Side-chain swaps in a minibinder against a Haloarcula protein

The target is an AbrB/MazE/SpoVT family DNA-binding domain-containing protein from Haloarcula.

Target sequence: MANTMAAGRSVIKRGGTSLYLGIKREWLAAAGTEPDGVFRLGIRDIEDSSMTVRLHIDQDYCETTLGPGAYDIDIVDVQTGLQWCLPADIRNKYGITNQFVWNAEFTGEHIDYELVSPTIQEQYQLS

Starting binder: PLERMSYRELAELAREYEARGDYAGAREVYEVMRENARNPRKSQLLRNAYRHYAEERLPVVEAAQ

A model of the two together, with the target as the first chain:
């Protein structure tokens, strides 16, 4: 099934101050969508050590998520594949860094990205 | 009980109350979020999320009452 992906955790990519997450072309194809549109991102959930953001990729359907507001996302096609930039407002308000890892689940209409904070002990070891 | 609900459950309930125009119900949920933002047993990520949500929504629902 193309609508669920069990990928291992990947480190959030850093470009200067910006943080990038990957997206698979197969997911866009399965949704009948091209990567040249503008998509909506919202906060889906917050747990003790993780934040889930939801990227809506079905251009015929888009809903806001559980947090206040939604963000417009452009997917960019770079040499290493498709990626998008985590909005600076989210990064700054919630303290998301490149030490977070991410994993994604594609559901057919959206992609849920779980951004996982390292533990305090892991942070010491990475610094 | 509201004190045992997760962030997602509280956010969904508050949104449901606001959509129905039950601003007193929504205010009650956002007050629990404000309490959670000060709970030292919650992670910093959760406390930040609760604080931002409650600070943004409480004035709106109180004005609507």

All structures and binding outcomes here are computed, not measured.

Trial 1. What do the binder swaps A11V, K42Y and H52T do? A11 in helix 1 grazes target L66, loop residue K42 has no lasting contact, and H52 in helix 3 rests against target K93.

Prediction: Modelled affinity is much higher, and this design becomes the baseline. T52 meets target P68 and Y94, and binder N48 gains a hydrogen bond to the Y94 backbone, although binder E12 loses its salt bridge to target R44. V11 and Y42 add no contacts, so the compact threonine may be what helps, but it is not tested alone.

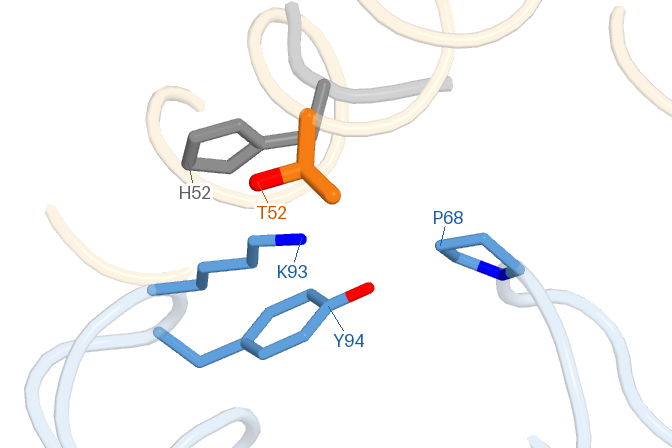
H52T beside target P68, K93 and Y94, with the old side chain gray, the new one orange and target residues blue. Here and below, any dashes link polar atoms that lie close in one sampled model; some don't hold up in repeat predictions, and the text doesn't count them.

Trial 2. How do Y7M and V11I fare in helix 1? Y7 touches target I46 and hydrogen-bonds to the backbone of target L66, which V11 brushes.

Prediction: The pair is predicted to weaken binding. I11 sits more firmly against L66 and M7 still reaches I46, but methionine has no hydroxyl, and the lost hydrogen bond may be the cost.

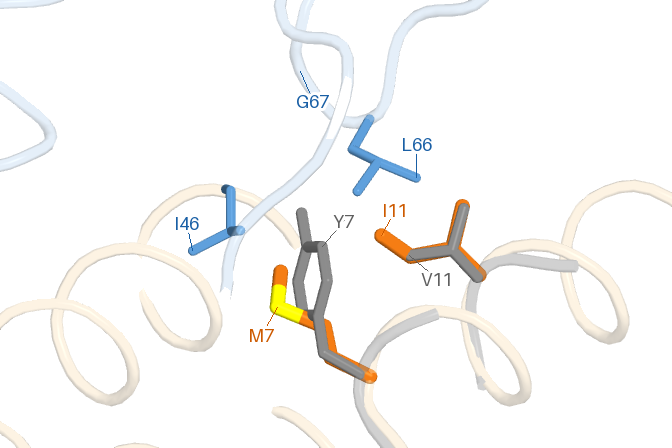
Y7M and V11I with target I46, L66 and G67.

Trial 3. What about R15L, S43Q and N48W? R15 in helix 1, S43 in the loop and N48 in helix 3 hydrogen-bond to the target backbone at T65, D48 and Y94, respectively.

Prediction: Computed affinity is much lower, with no reliable bound arrangement. Replacing these backbone partners together probably removes anchors that orient the binder.

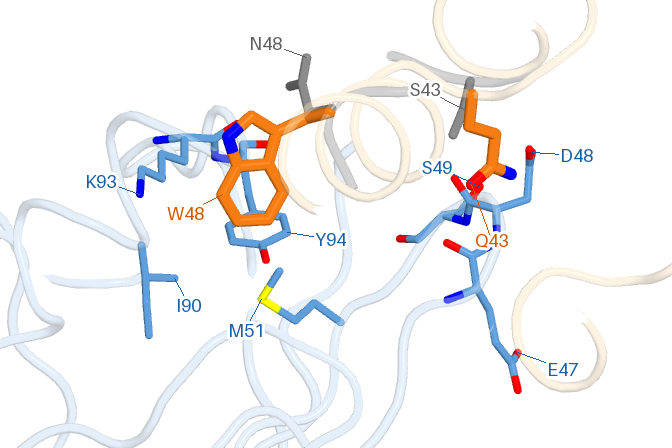
N48W and S43Q overlaid on the baseline pose, near target D48, K93 and Y94.

Trial 4. What happens with N48Y and Y53M in helix 3? N48 lies against target Y94 and bonds to its backbone, while Y53 covers target G67.

Prediction: The design comes out far behind in the prediction. Its placement is uncertain, but tyrosine may be too long to reproduce asparagine's hydrogen bond.

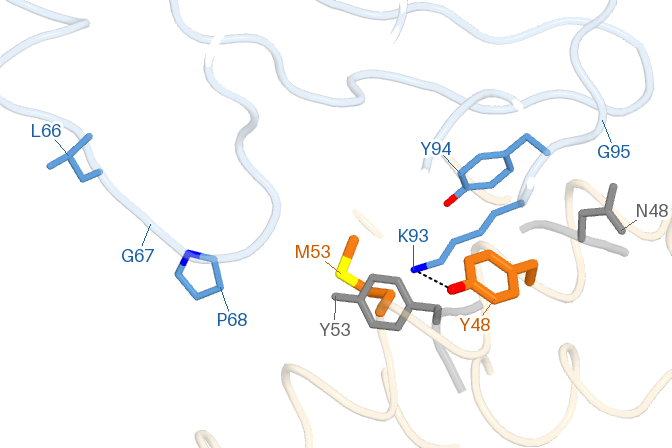
N48Y and Y53M near target G67, P68 and Y94.

Trial 5. How does helix 3 take L46M, T52H and Y53L? L46 skims target I46 and D48, T52 contacts target P68 and Y94, and Y53 lies over target G67.

Prediction: These swaps are predicted to be very damaging, and no dependable complex emerges. Restoring histidine may undo threonine's fit, while leucine offers no flat ring to lay over glycine.

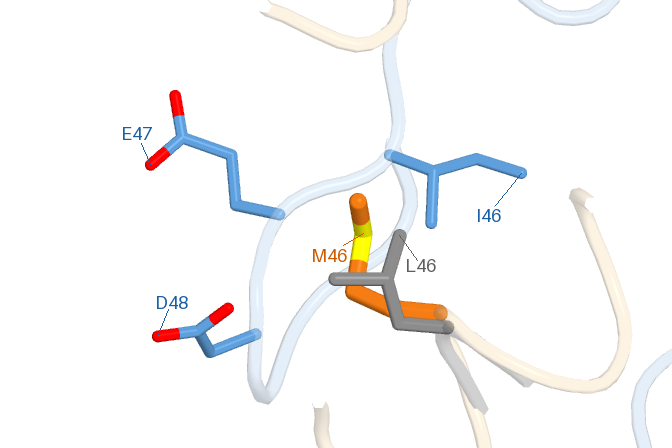
L46M beside target I46, E47 and D48.

Trial 6. What follows from Y50F and E56D in helix 3? Y50 has no persistent target partner, while E56 touches target P68 and forms a salt bridge with target K93.

Prediction: The pair is predicted to strengthen binding greatly and joins the baseline. D56 keeps P68 but gives up the salt bridge, and F50 stays off the target. Binder T52 now reaches K93, and binder R8 bonds to the backbone of target R44. The shorter acid may let the helices settle better, though F50 could contribute indirectly.

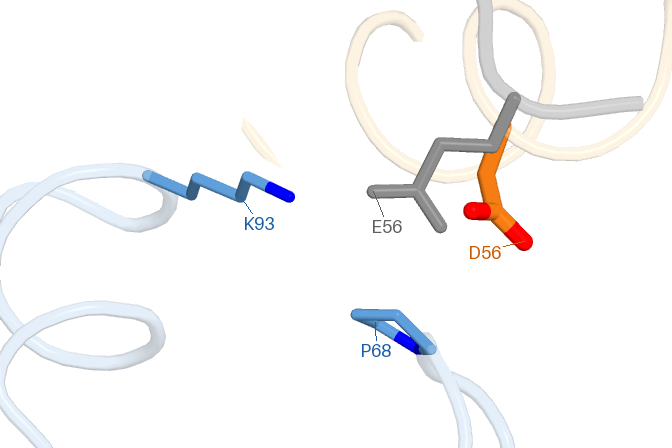
E56D with target P68 and K93.

Trial 7. What do S43N and N48F do? S43 and N48 nestle against target D48 and Y94, respectively, each hydrogen-bonding to its partner's backbone.

Prediction: Expected affinity is much lower, and the binder cannot be placed with confidence. Phenylalanine's side chain cannot replace the hydrogen bond of N48, a likely part of the loss.

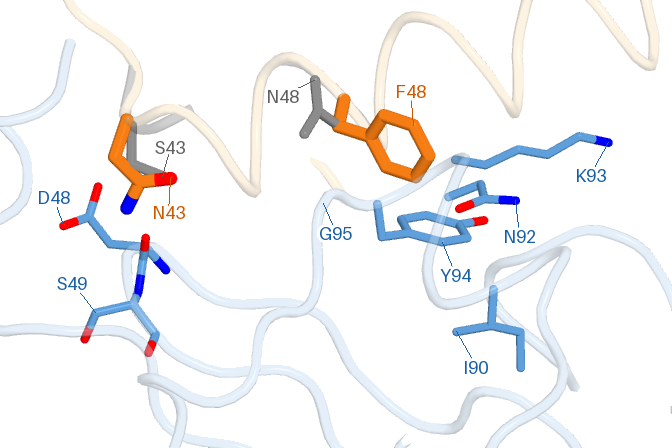
N48F and S43N superimposed on the baseline pose, near target D48 and Y94.

Trial 8. How about S43G and L46I? S43 bonds to the backbone of target D48, and L46 lies along target I46, E47 and D48.

Prediction: The variant falls far behind in the prediction. G43 only grazes D48, and the new isoleucine keeps just target I46 and E47. Both swaps loosen contact with D48, suggesting that this target loop is an important hold.

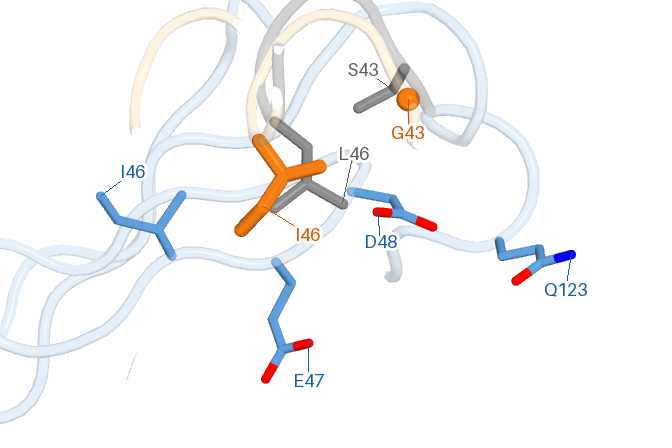
L46I and S43G near target I46, E47 and D48.

Trial 9. What comes of L46G, R51E and Y53K in helix 3? L46 spans target I46 to D48, R51 bonds to the backbone of target K93, and Y53 covers target L66 and G67.

Prediction: The combination is predicted to weaken binding sharply. G46 and binder S43 gain hydrogen bonds with D48, but E51 and K53 disengage, and binder L45 leaves target I46. The new bonds apparently cannot repay the lost contacts.

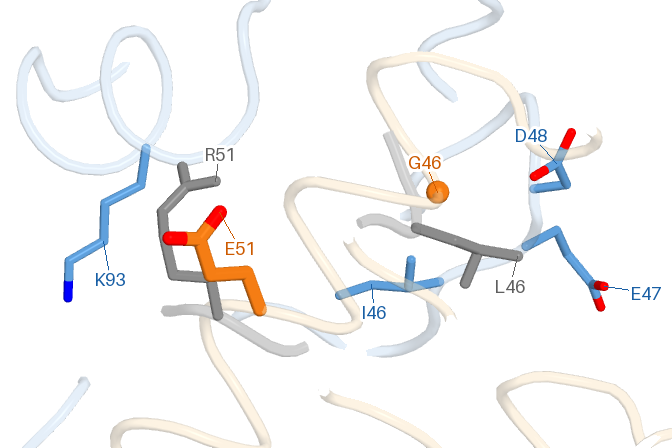
L46G and R51E with target I46, D48 and K93.

Trial 10. Where do Y53W and D56E lead? Y53 rests on target L66 and G67, and D56 on target P68.

Prediction: Modelled affinity is lower. W53 extends to P68, and E56 regains the salt bridge to target K93 but approaches the like-charged target D89. The contacts that binder R8 and T52 gained in trial 6 vanish, hinting that the longer acid disturbs the fit.

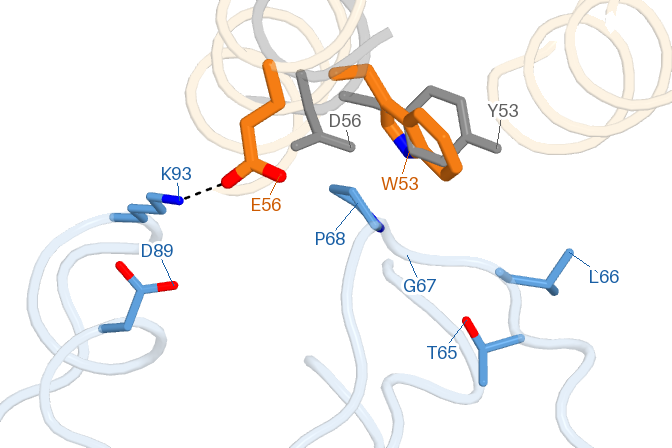
Y53W and D56E among target L66, P68, D89 and K93.

Trial 11. What if T52H accompanies D56E? T52 sits among target P68, K93 and Y94, and D56 also touches P68.

Prediction: These reversions are predicted to be very damaging. H52 bonds to the K93 backbone and E56 pairs with its charge, but H52 misses P68 and Y94, and binder N48 loses its bond to Y94. This mirrors trial 1 and suggests that threonine leaves room for N48 to engage.

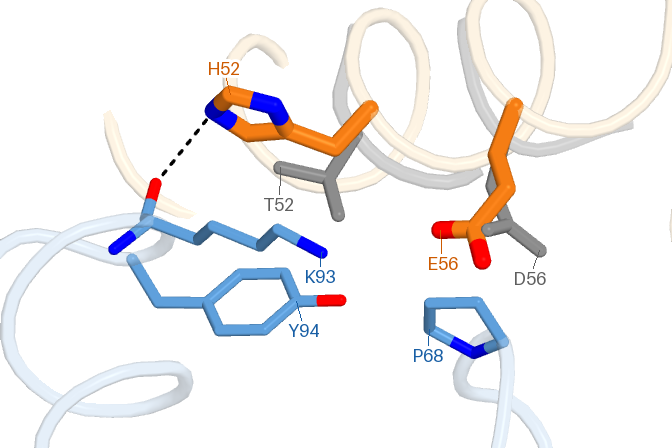
T52H and D56E beside target P68, K93 and Y94.

Trial 12. How do R15K, Y53M and D56G fare? R15 touches target T64 and bonds to the backbone of target T65, while Y53 and D56 together cover target L66 to P68.

Prediction: Computed affinity drops steeply. None of the new residues holds a stable contact, and binder R8 slips off L66. Releasing so much of this target loop probably explains the drop.

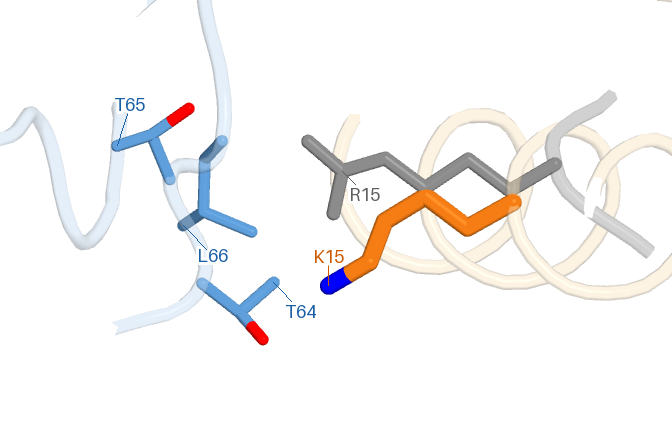
R15K near target T64, T65 and L66.

Trial 13. What is the effect of Y7M, L46Q and R51K? Y7 and R51 bond to the target backbone at L66 and K93, respectively, and L46 lines target I46 to D48.

Prediction: The design comes out far behind in the prediction, without a trustworthy binding position. Losing the tyrosine hydroxyl and making a hydrophobic contact polar could both contribute.

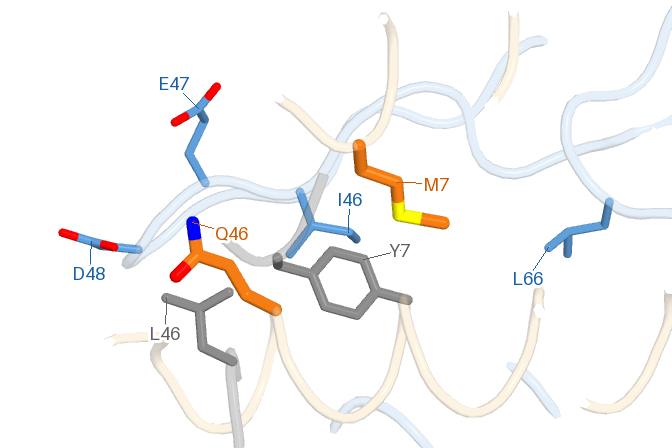
L46Q and Y7M with target I46, D48 and L66.

Trial 14. What about Y7F, R8A and L46K? Y7 bonds to target L66 and, like L46, touches target I46. R8 in helix 1 bonds to the backbone of target R44 and forms a salt bridge with target D45.

Prediction: The swaps are predicted to weaken binding greatly, and the complex is poorly defined. F7 and A8 lack the polar groups behind those bonds, and lysine may suit target I46 poorly.

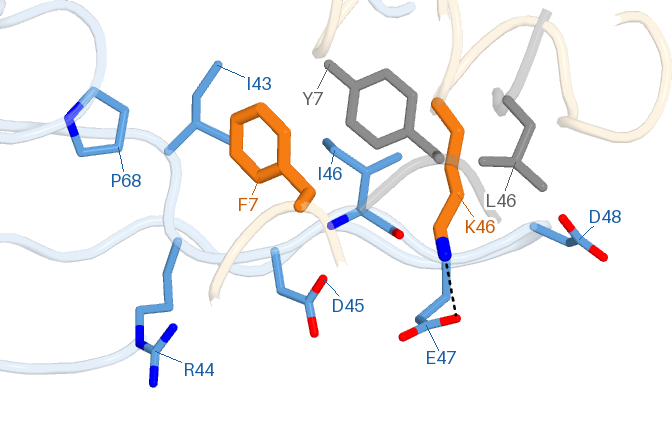
L46K and Y7F near target D45, I46 and E47.

Trial 15. What do V11I and L46M change? V11 leans on target L66, and L46 on target I46, E47 and D48.

Prediction: Expected affinity is lower. Both new side chains keep the same partners, so the contacts do not explain the decline.

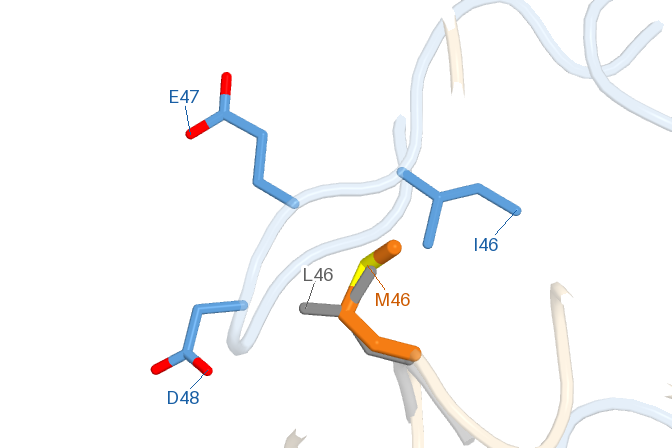
L46M against target I46, E47 and D48.

Trial 16. How does the binder take R8W, R15F and Y53L? R8 engages target R44, D45 and L66, R15 meets target T64 and T65, and Y53 covers target L66 and G67.

Prediction: The set is predicted to be highly damaging, leaving no clear bound position. Aromatic rings probably cannot stand in for the arginines' charge and flexible hydrogen bonding.

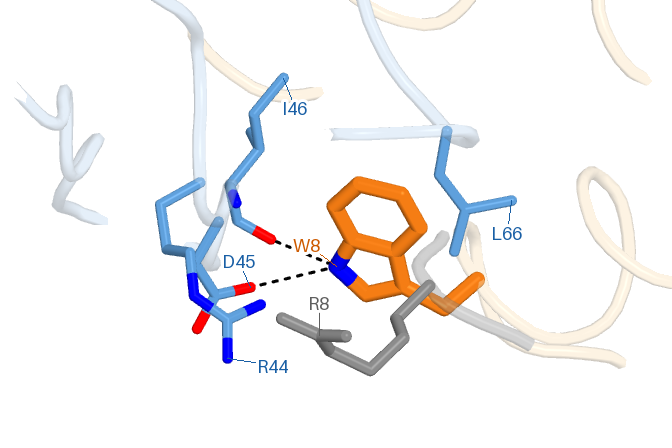
R8W with target R44, D45 and L66.

Trial 17. What results from L46Y and Y53Q? L46 runs along target I46 to D48, and Y53 across target L66 and G67.

Prediction: Modelled affinity is much lower. The bound geometry is unreliable, but tyrosine may crowd the first site while glutamine offers the second too little nonpolar surface.

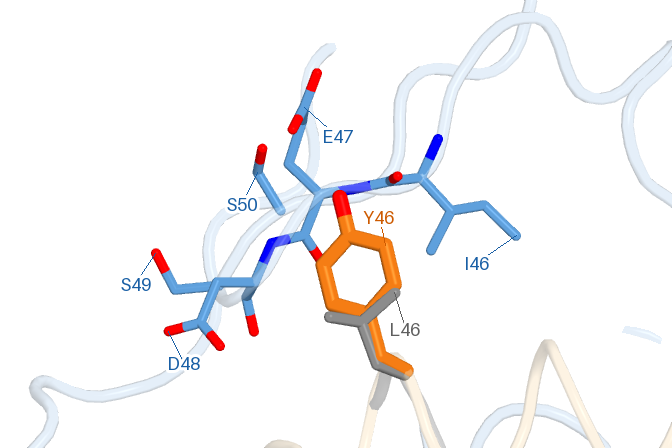
L46Y overlaid on the baseline pose, beside target I46, E47 and D48.

Trial 18. What happens with R8W and L45Y? R8 holds target R44, D45 and L66, while L45 in helix 3 tucks against target I46, S50 and M51.

Prediction: The pair lands far behind in the prediction, with no convincing placement. Tryptophan cannot form the salt bridge to D45, and tyrosine may be too bulky for leucine's niche.

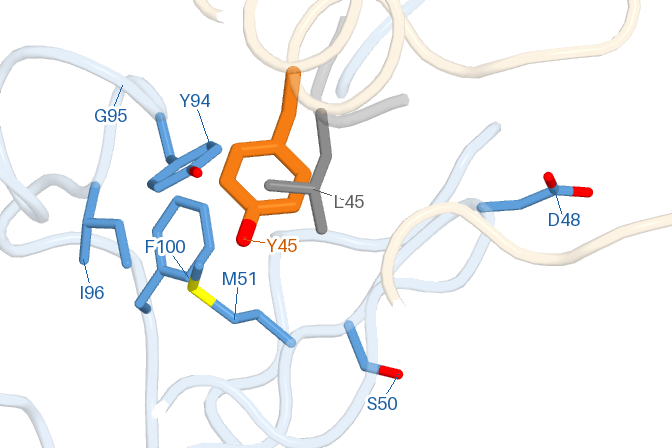
L45Y near target S50, M51 and Y94.

The best design in the predictions is the baseline from trial 6, carrying A11V, K42Y, Y50F, H52T and E56D.

Final binder: PLERMSYRELVELAREYEARGDYAGAREVYEVMRENARNPRYSQLLRNAFRTYAEDRLPVVEAAQ

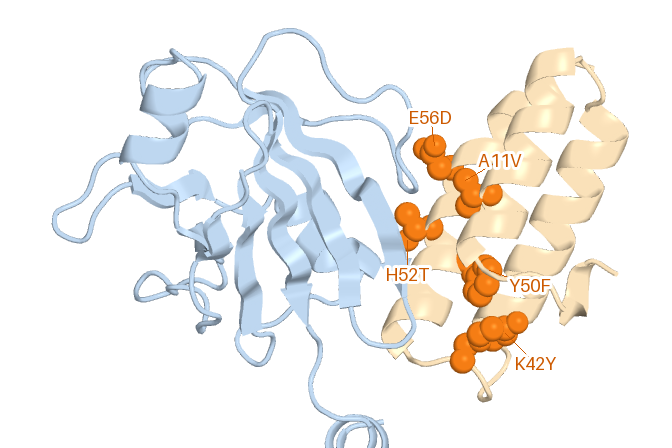
The final complex, with the target pale blue, the binder pale orange and side chains that differ from the start as orange spheres.

What does this target want from a binder? The predictions favor hydrogen bonds to its backbone, arranged around close packing on target I46, L66 and Y94. In binder helix 1, that means tyrosine at 7, valine at 11 and arginines at 8 and 15, with R8 also pairing with target D45. In the binder's loop and helix 3, S43, N48 and R51 supply the hydrogen bonds, L45, L46 and A49 the aliphatic packing, and Y53 a ring over target L66 and G67. Near target P68, the short T52 and D56 are favored.

The predictions argue against aromatic replacements at binder positions 8, 15, 45, 46 and 48, against even similar substitutes for L46 or Y53, and against lengthening D56 for a salt bridge. Because every trial combines swaps, each single-position preference remains an inference.